Scientist: The target is a bacterial DUF2442 domain-containing protein: MLASERLLEIKDKYGRKLHRIVPLELDEETLRLVLYLKDGTNLRITEQWLGETLERYSYYWLTSANELKVGWDNAPHHTQVVSFPHHKHIGKQSDVRPSQETSLEQVMLIVLADA

The starting minibinder is: MTNKEKAEKQINDILENKKLTYKEEGTLVLLLFDVDVMTEKDAKEVVKIIEKDPNDFKALRKLAKKIMKEFAKEIGKDKDDYFQ

The two are predicted to dock like this:
Amino acid sequence: MLASERLLEIKDKYGRKLHRIVPLELDEETLRLVLYLKDGTNLRITEQWLGETLERYSYYWLTSANELKVGWDNAPHHTQVVSFPHHKHIGKQSDVRPSQETSLEQVMLIVLADA
Amino acid sequence: MTNKEKAEKQINDILENKKLTYKEEGTLVLLLFDVDVMTEKDAKEVVKIIEKDPNDFKALRKLAKKIMKEFAKEIGKDKDDYFQ
């Protein structure tokens, strides 16, 4: 998927439920966004695509003071986690847990549930 | 009235009335998201580019990248270790 197609998809799926979408980077394969949620939190998105495969992702949900609530990513550094390479950080980056959420769409179900 | 309002109208008119590739549409949507945060100077430049040639996506994309870089600097990569 091209990053521009992904941007349009995110706008179409979530734009009405968000306070604002702020793009930080858009190349052919790389997308960086900040989604400002209506509850004052923000979701920081990095996606790197290789064809139709999402190669790398990072979805970091922060308070209005930019403190970590939950961070989801697939960086292959945590080989002991049963969901490897997928994992999440709760409250702090040094906390590492298995994650059932492995897509933006699954993450958005969680972060928009309180909106 | 304002250059931001003119730029927003021009971009929406193109999005509604032209058949675009995903890359072209992505460039315009990117600029549309930037309207709230761009300077009046940058908004004036968007208006100027579109009035001269609404198909100059190379110029529009270059300006969009400039605005993104400026705004990323304002957010501060020093505060933003969560873009891994």
């Amino acid at each position: 998927m091209l990053a521009s197609e992904r941007l349009l998809e995110i706008k179409d799926k979530y734009g009405r439920k968000l306070h604002r979408i702020v793009p930080l980077e858009l190349d052919e394969e790389t997308l960086r966004l900040v989604l400002y949620l209506k509850d004052g939190t923000n979701l920081r998105i990095t996606e790197q695509w290789l064809g139709e495969t999402l190669e790398r992702y990072s979805y970091y949900w922060l308070t209005s003071a930019n403190e970590l609530k939950v961070g989801w990513d697939n960086a292959p550094h945590h080989t002991q986690v049963v969901s490897f390479p997928h994992h999440k950080h709760i409250g702090k980056q040094s906390d590492v847990r298995p994650s059932q959420e492995t897509s933006l769409e699954q993450v958005m179900l969680i972060v928009l549930a309180d909106a | 009235m304002t250059n931001k309002e003119k730029a927003e109208k021009q971009i929406n008119d193109i999005l509604e009335n032209k058949k675009l590739t995903y890359k072209e549409e992505g460039t315009l949507v990117l600029l549309l998201f930037d309207v709230d945060v761009m300077t009046e100077k940058d908004a004036k430049e968007v208006v100027k580019i579109i009035e001269k040639d609404p198909n100059d996506f190379k110029a529009l994309r270059k300006l969009a990248k400039k605005i993104m870089k400026e705004f990323a600097k304002e957010i501060g990569k020093d505060k933003d270790d969560y873009f891994q």

Colleague: All structures and effects on binding here are computed from a model's assessment of the interface, not measured.

Scientist: What does V29A, in the binder's second helix, do?

Colleague: It is predicted to impair binding severely. Binder Val29 rests against target Leu7 and Leu8, and with alanine the binder cannot be placed reliably. A lone methyl group is probably too small to cover those leucines.

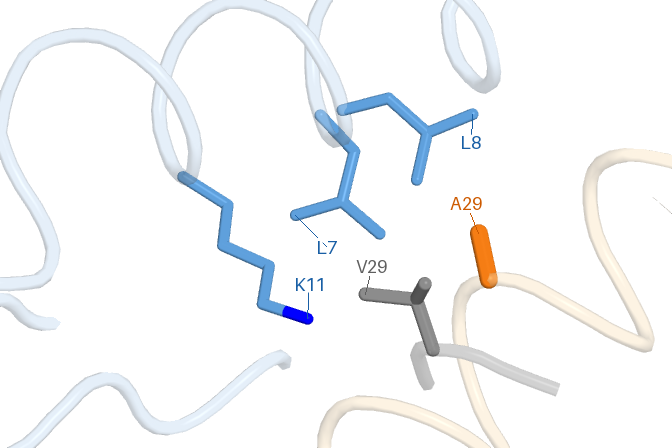
V29A beside target Leu7, Leu8 and Lys11, with the old side chain gray, the new one orange and target residues blue. Only one of the repeated predictions is pictured each time, with dashes for its possible hydrogen bonds; the text counts only contacts that most of the models share.

Scientist: And Y82D, in the binder's tail loop?

Colleague: That is predicted to bind worse than the start. Binder Tyr82 lies against target Tyr60, Leu62 and Leu68 and makes a backbone hydrogen bond to target Ser58. The variant's placement is uncertain, but a short, charged side chain seems ill suited to that hydrophobic patch.

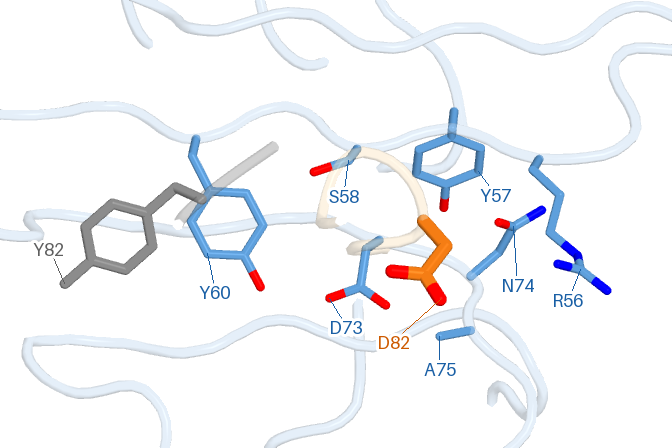
Y82D laid onto the earlier pose, near target Ser58, Tyr60 and Asp73.

Scientist: What about F83L, next door?

Colleague: The calculation disfavors it, so the start remains the current lead. Binder Phe83 contacts target Leu24, Arg32, Val34 and Arg44, with a backbone hydrogen bond to that Arg32. Leucine yields no dependable complex, perhaps because it spans less surface than the ring.

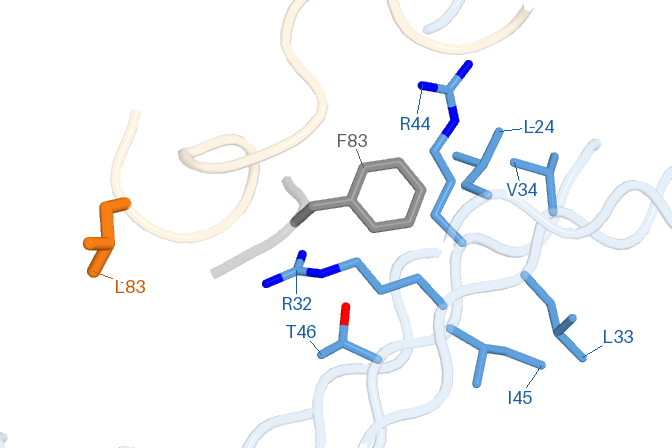
F83L laid onto the earlier pose, among target Leu24, Arg32, Val34 and Arg44.

Scientist: And the same exchange in the second helix, F33L?

Colleague: It is predicted to improve binding greatly and becomes the current lead. Leucine keeps the ring's contacts with target Lys11, Ile21 and Pro23, gives up target Leu7 and adds a backbone hydrogen bond to target Arg20. Binder Leu30 now reaches target Leu7, and binder Met68 reaches target Leu26. Removing the bulky ring may let the binder settle more closely.

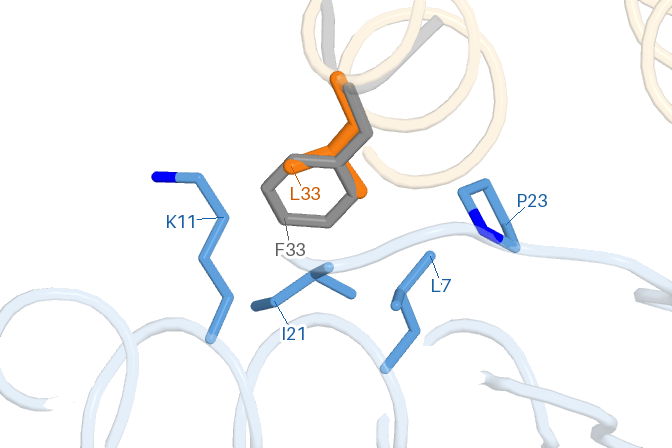
F33L with target Leu7, Lys11, Ile21 and Pro23.

Scientist: How does Y22K, earlier in that helix, fare?

Colleague: The predicted effect is negative. Binder Tyr22 lies across Glu5 and Leu8 of a target helix, while lysine keeps only the glutamate contact. That loss need not be the cause, since the new charge could also matter.

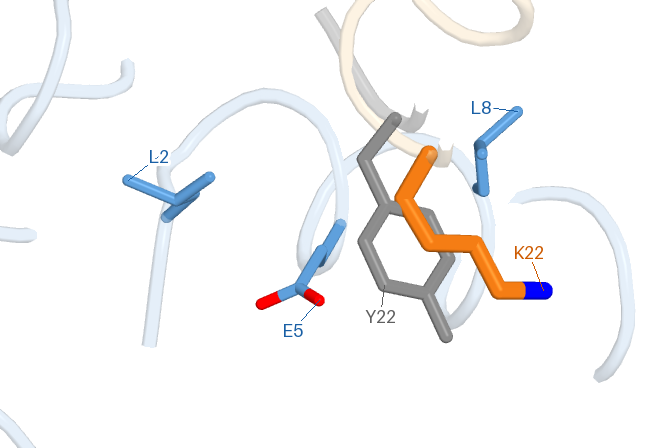
Y22K with target Leu2, Glu5 and Leu8.

Scientist: What does F83L do with F33L in place?

Colleague: This variant is expected to be a much weaker binder. Of the ring's target partners, Leu24, Arg32, Val34 and Arg44, leucine retains only Arg44. Contacts around target Leu7 also rearrange, and binder Lys23 loses its salt bridge to target Glu28, suggesting effects well beyond the tail.

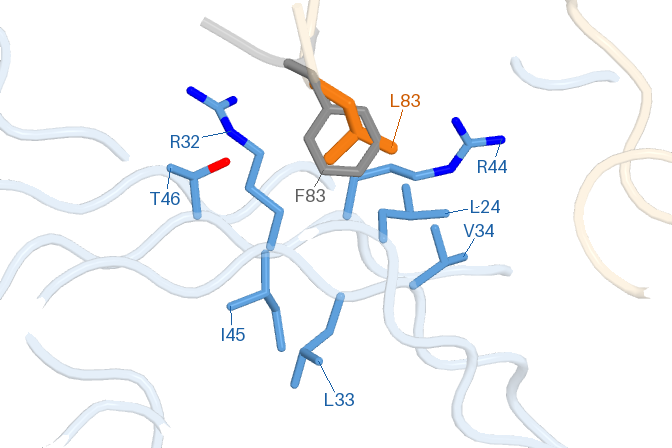
F83L with target Leu24, Arg32, Val34 and Arg44.

Scientist: Suppose Y22N is paired with M68L, in the fourth helix?

Colleague: The pair is strongly disfavored by the calculation. In the current lead, binder Tyr22 touches target Glu5 and Leu8, and binder Met68 follows the target strand from Pro23 to Leu26. Branched leucine may fit there less well than flexible methionine, but no reliable arrangement emerges, and neither mutation can be singled out.

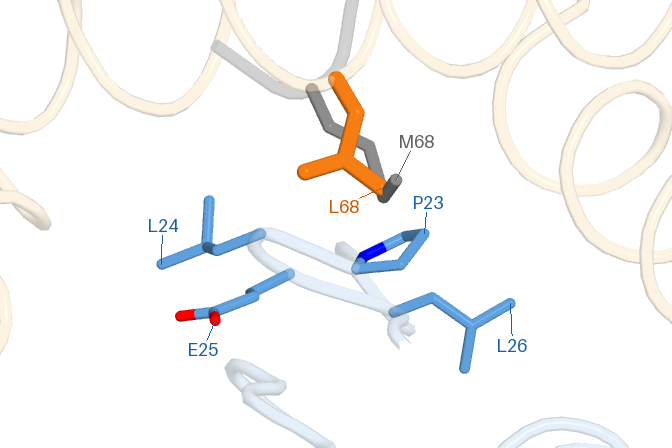
M68L beside the target strand from Pro23 to Leu26.

Scientist: What about D34F in the second helix, with D78L in the tail?

Colleague: Together they are predicted to bind better, and both enter the current lead. Binder Phe34 meets target Pro23 as the aspartate did, plausibly offering it a better nonpolar partner. Binder Asp78 grazes target Asn66, whereas leucine there finds no lasting partner, and binder Phe83 loses target Val34. The credit belongs to the pair.

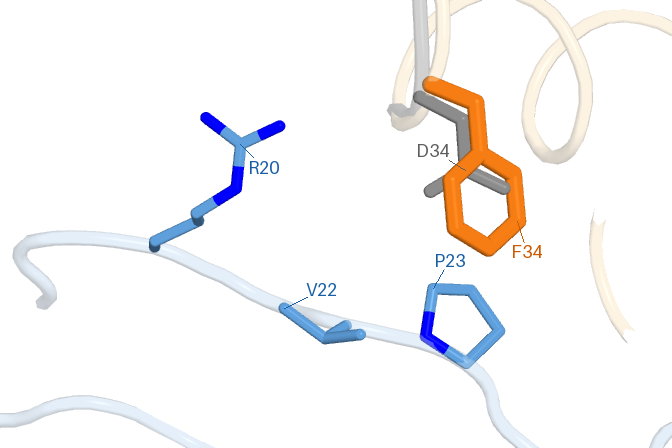
D34F with target Arg20, Val22 and Pro23.

Scientist: Then F34Q together with F83L?

Colleague: The predicted effect is strongly negative. Glutamine only brushes target Pro23, where the ring sat firmly, and binder residue 83 trades target Arg44 for a faint touch on target Gln93. Binder Leu33 gains target Lys11 but loses its hydrogen bond to target Arg20. Losing either aromatic surface could contribute.

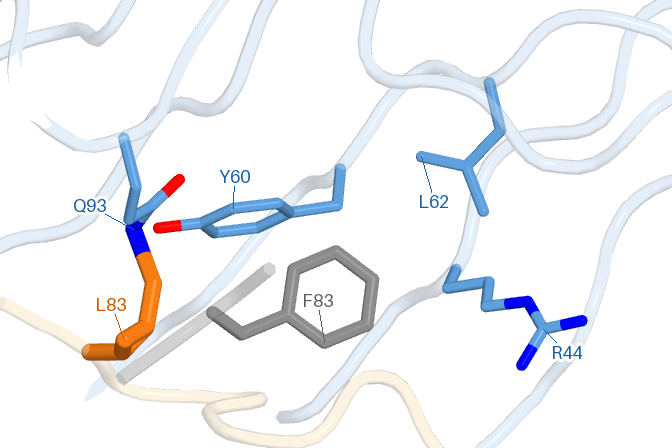
F83L with target Arg44, Tyr60, Leu62 and Gln93.

Scientist: How about two arginines, M68R and L78R?

Colleague: They are predicted to impair binding sharply. Binder Leu78 has no stable contact to lose, but binder Met68 covers target Pro23 through Leu26, a largely nonpolar stretch where burying a charge could be costly. That is only an inference, as the mutations come together and the modelled complex is unreliable.

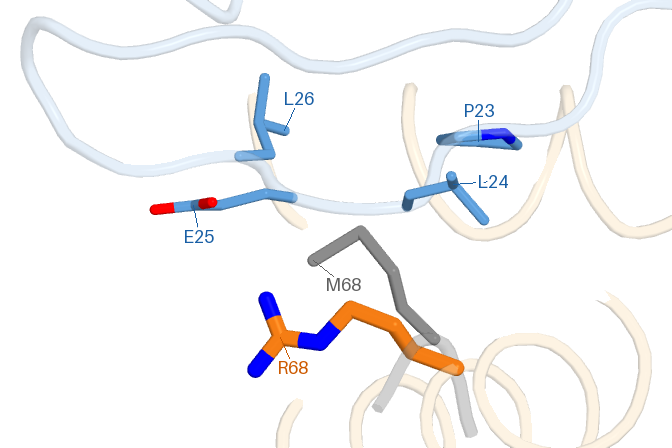
M68R with target Pro23, Leu24, Glu25 and Leu26.

Scientist: And L33E with Q84N, at the binder's C-terminus?

Colleague: That variant is predicted to bind far worse. Glutamate keeps leucine's contacts with target Arg20 and Pro23 and forms a salt bridge to target Lys11, but loses target Ile21. Binder residue 84 merely shifts a glancing contact from target Gln93 to target Arg32. The salt bridge may not repay the cost of stripping water from a carboxylate.

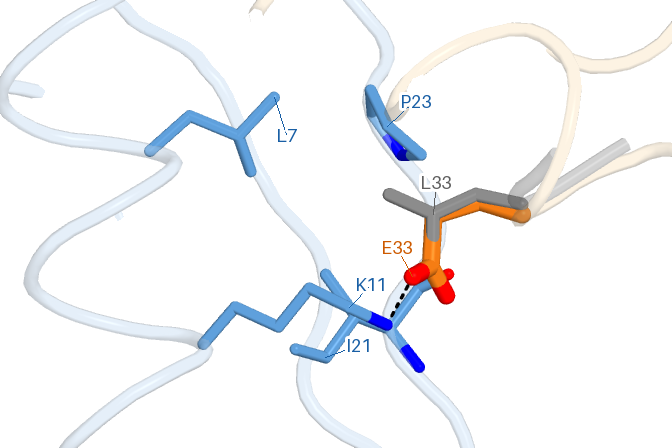
L33E with target Leu7, Lys11, Ile21 and Pro23.

Scientist: What happens with L33F and L78V?

Colleague: The calculation disfavors them heavily. Binder Phe33 adds target Leu7 and Lys11 to leucine's partners but loses the backbone hydrogen bond to target Arg20, while binder Val78 meets target Asn66. Although two residues change, this agrees with the earlier preference for leucine at binder position 33: touching more residues need not mean fitting better.

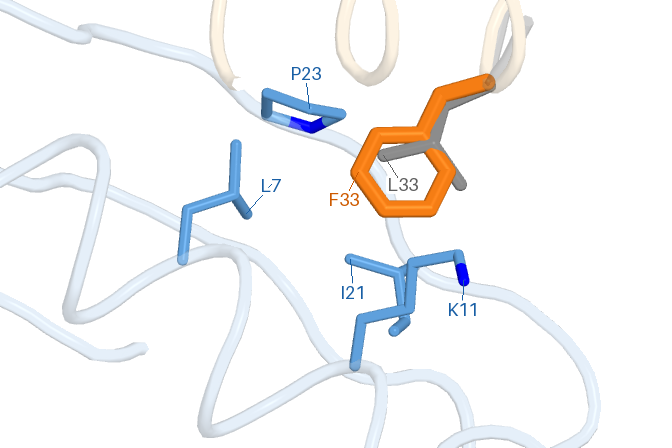
L33F with target Leu7, Lys11, Ile21 and Pro23.

Scientist: What about L30A, in the second helix, with L78D?

Colleague: This pair is favored by the calculation and becomes the current lead. Binder Leu30 presses on target Pro23, whereas alanine only skims target Leu7, Pro23 and Leu26. The restored binder Asp78 grazes target Asn66. Binder Phe34 and Phe71 gain target Val22, and binder Phe83 gains target Leu33, although binder Leu33 loses its hydrogen bond to target Arg20 and binder Lys65 its salt bridge to target Asp27. A smaller side chain may let the rings seat better, but neither mutation is isolated.

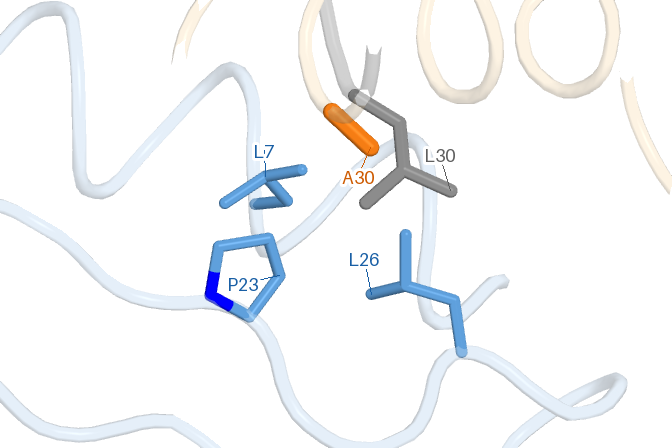
L30A with target Leu7, Pro23 and Leu26.

Scientist: And Y22K combined with F83L on this background?

Colleague: Predicted binding is about the same, and the current lead stays. Binder residue 22 again keeps target Glu5 and loses target Leu8. Binder residue 83 leaves its broad site around target Leu24, Val34 and Arg44 for fleeting contacts with target Asp73 and Gln93. Each mutation was disfavored alone earlier, and the contacts do not explain this tolerance.

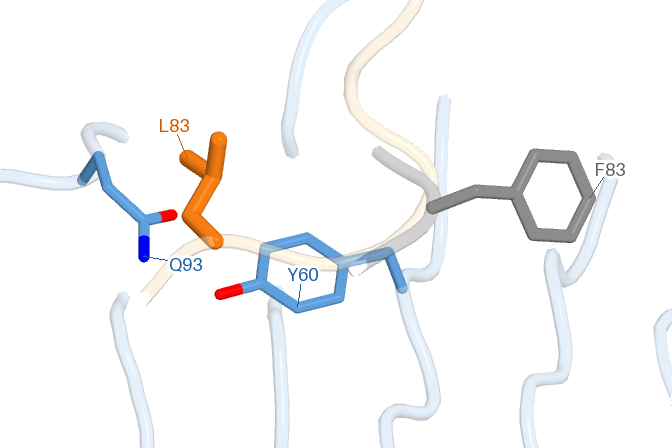
F83L near target Tyr60 and Gln93, with the old binder laid onto the new pose.

Scientist: What does Y22F do?

Colleague: The predicted effect is neutral, so it is not kept. Phenylalanine retains tyrosine's contact with target Glu5 but not with target Leu8. Neither that contact nor the hydroxyl appears essential here.

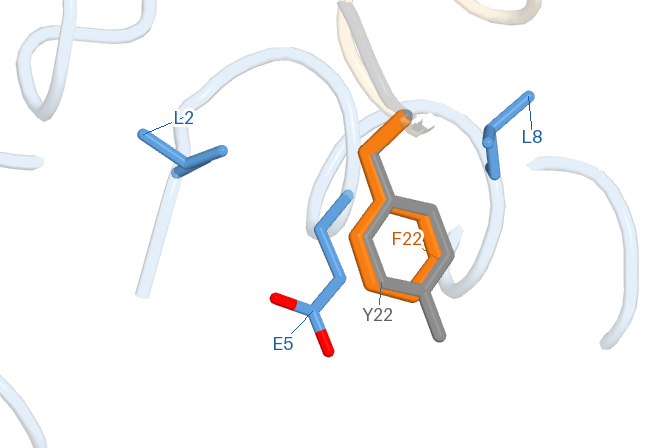
Y22F with target Leu2, Glu5 and Leu8.

Scientist: How do K23Y, in the second helix, and Q84E fare?

Colleague: They are expected to give a far weaker binder. Binder Lys23 touches target Leu2 and forms a salt bridge with target Glu28, while tyrosine only brushes target Ser4. Binder residue 84, previously loose, gains backbone hydrogen bonds to target His78 and His87. Other hydrogen bonds appear too, but binder Tyr82 loses target Leu62, and binder Phe83 loses target Leu24 and Arg32. The new bonds apparently cannot offset the lost packing and charge pairing.

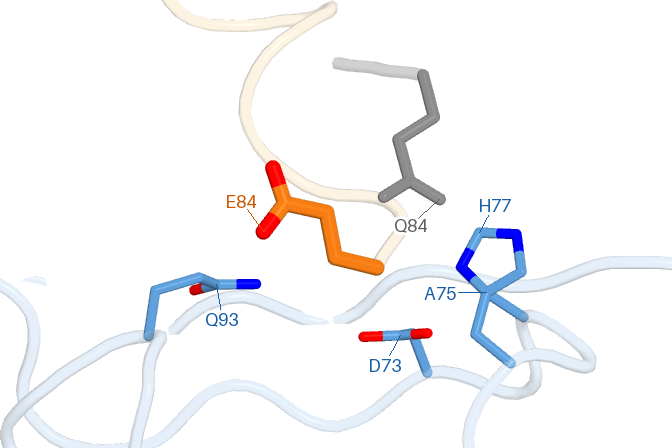
Q84E near target Asp73, Ala75, His77 and Gln93, with the old binder laid onto the new pose.

Scientist: And R61H, in the fourth helix?

Colleague: The calculation sees little difference, and arginine stays. Binder Arg61 has no consistent partner, and histidine scarcely reaches target Leu26, as would suit a position at the rim of the interface.

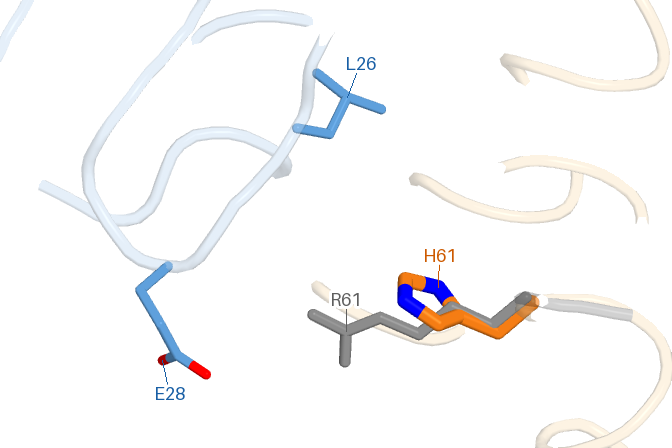
R61H with target Leu26 and Glu28.

Scientist: What about Q84N by itself?

Colleague: It is predicted to bind about equally well and is not adopted. Binder Gln84 only skims target Thr46, Ser58, Tyr60 and Gln93, and the shorter asparagine holds none of them. This points to L33E as the likelier problem in the earlier pair, though the background differs.

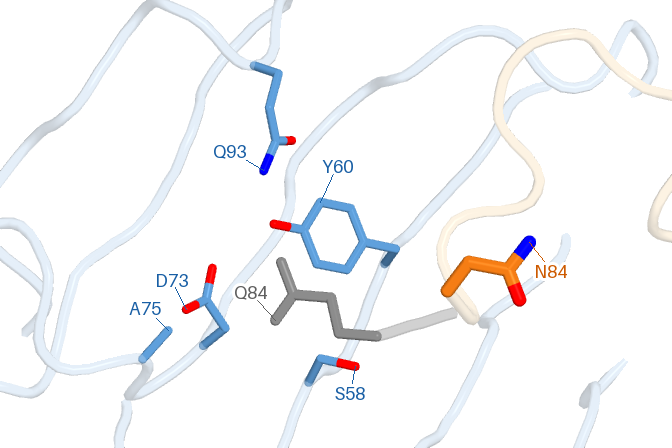
Q84N with target Ser58, Tyr60 and Gln93.

Scientist: And Q10L, in the first helix, with L33Q?

Colleague: Predicted binding is essentially unchanged, so the current lead stands. Binder residue 10 makes no lasting target contact in either form. Binder Gln33 keeps target Pro23, loses target Ile21 and makes a backbone hydrogen bond to target Arg20. Binder Ala30 settles onto target Pro23, while binder Phe71 loses target Val22. A neutral polar side chain thus seems acceptable at binder position 33.

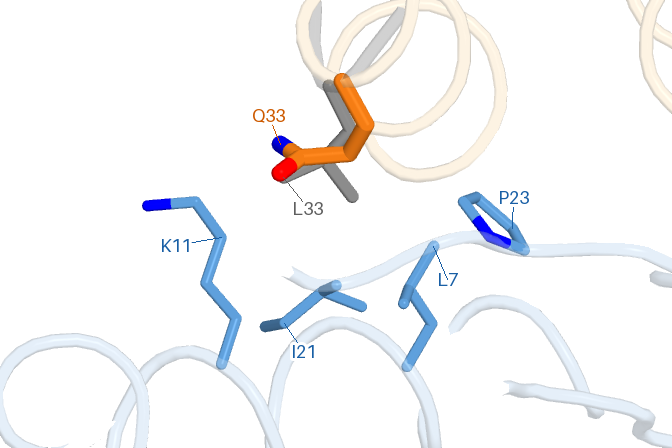
L33Q with target Leu7, Lys11, Ile21 and Pro23.

Scientist: Which design comes out best overall?

Colleague: The one carrying L30A, F33L and D34F, which is predicted to bind far better than the start, with a confidently modelled interface: MTNKEKAEKQINDILENKKLTYKEEGTLVALLLFVDVMTEKDAKEVVKIIEKDPNDFKALRKLAKKIMKEFAKEIGKDKDDYFQ

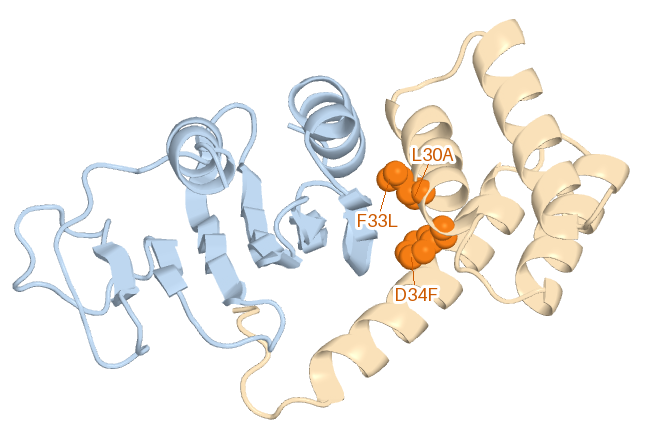
The whole final complex, with the target pale blue, the binder pale orange and side chains that differ from the start as orange spheres.

Scientist: So what does this target want from a binder?

Colleague: The predictions favor nonpolar cover for the target strand from Ile21 to Leu26, supplied by binder Leu33, Phe34, Met68, Phe71, Ala72 and Ile75. The clearest preference is for a medium-sized, uncharged side chain at binder position 33. A small residue at 30, an aromatic at 34 and methionine at 68 are also favored, on evidence from paired mutations only.

On one flank, binder Val29 covers target Leu8 and Lys11, and binder Lys23 pairs with target Glu28. On the other, binder Tyr82 and Phe83 spread their rings over the target's strands, although leucine at 83 is tolerated in one combination. Binder positions 22, 61 and 84 accept conservative changes.

The calculations argue against alanine at binder position 29, aspartate at 82 and phenylalanine at 33, and less directly against a charge at 33 or 68. Overall, they favor well-fitted nonpolar packing over extra polar bonds gained at its expense.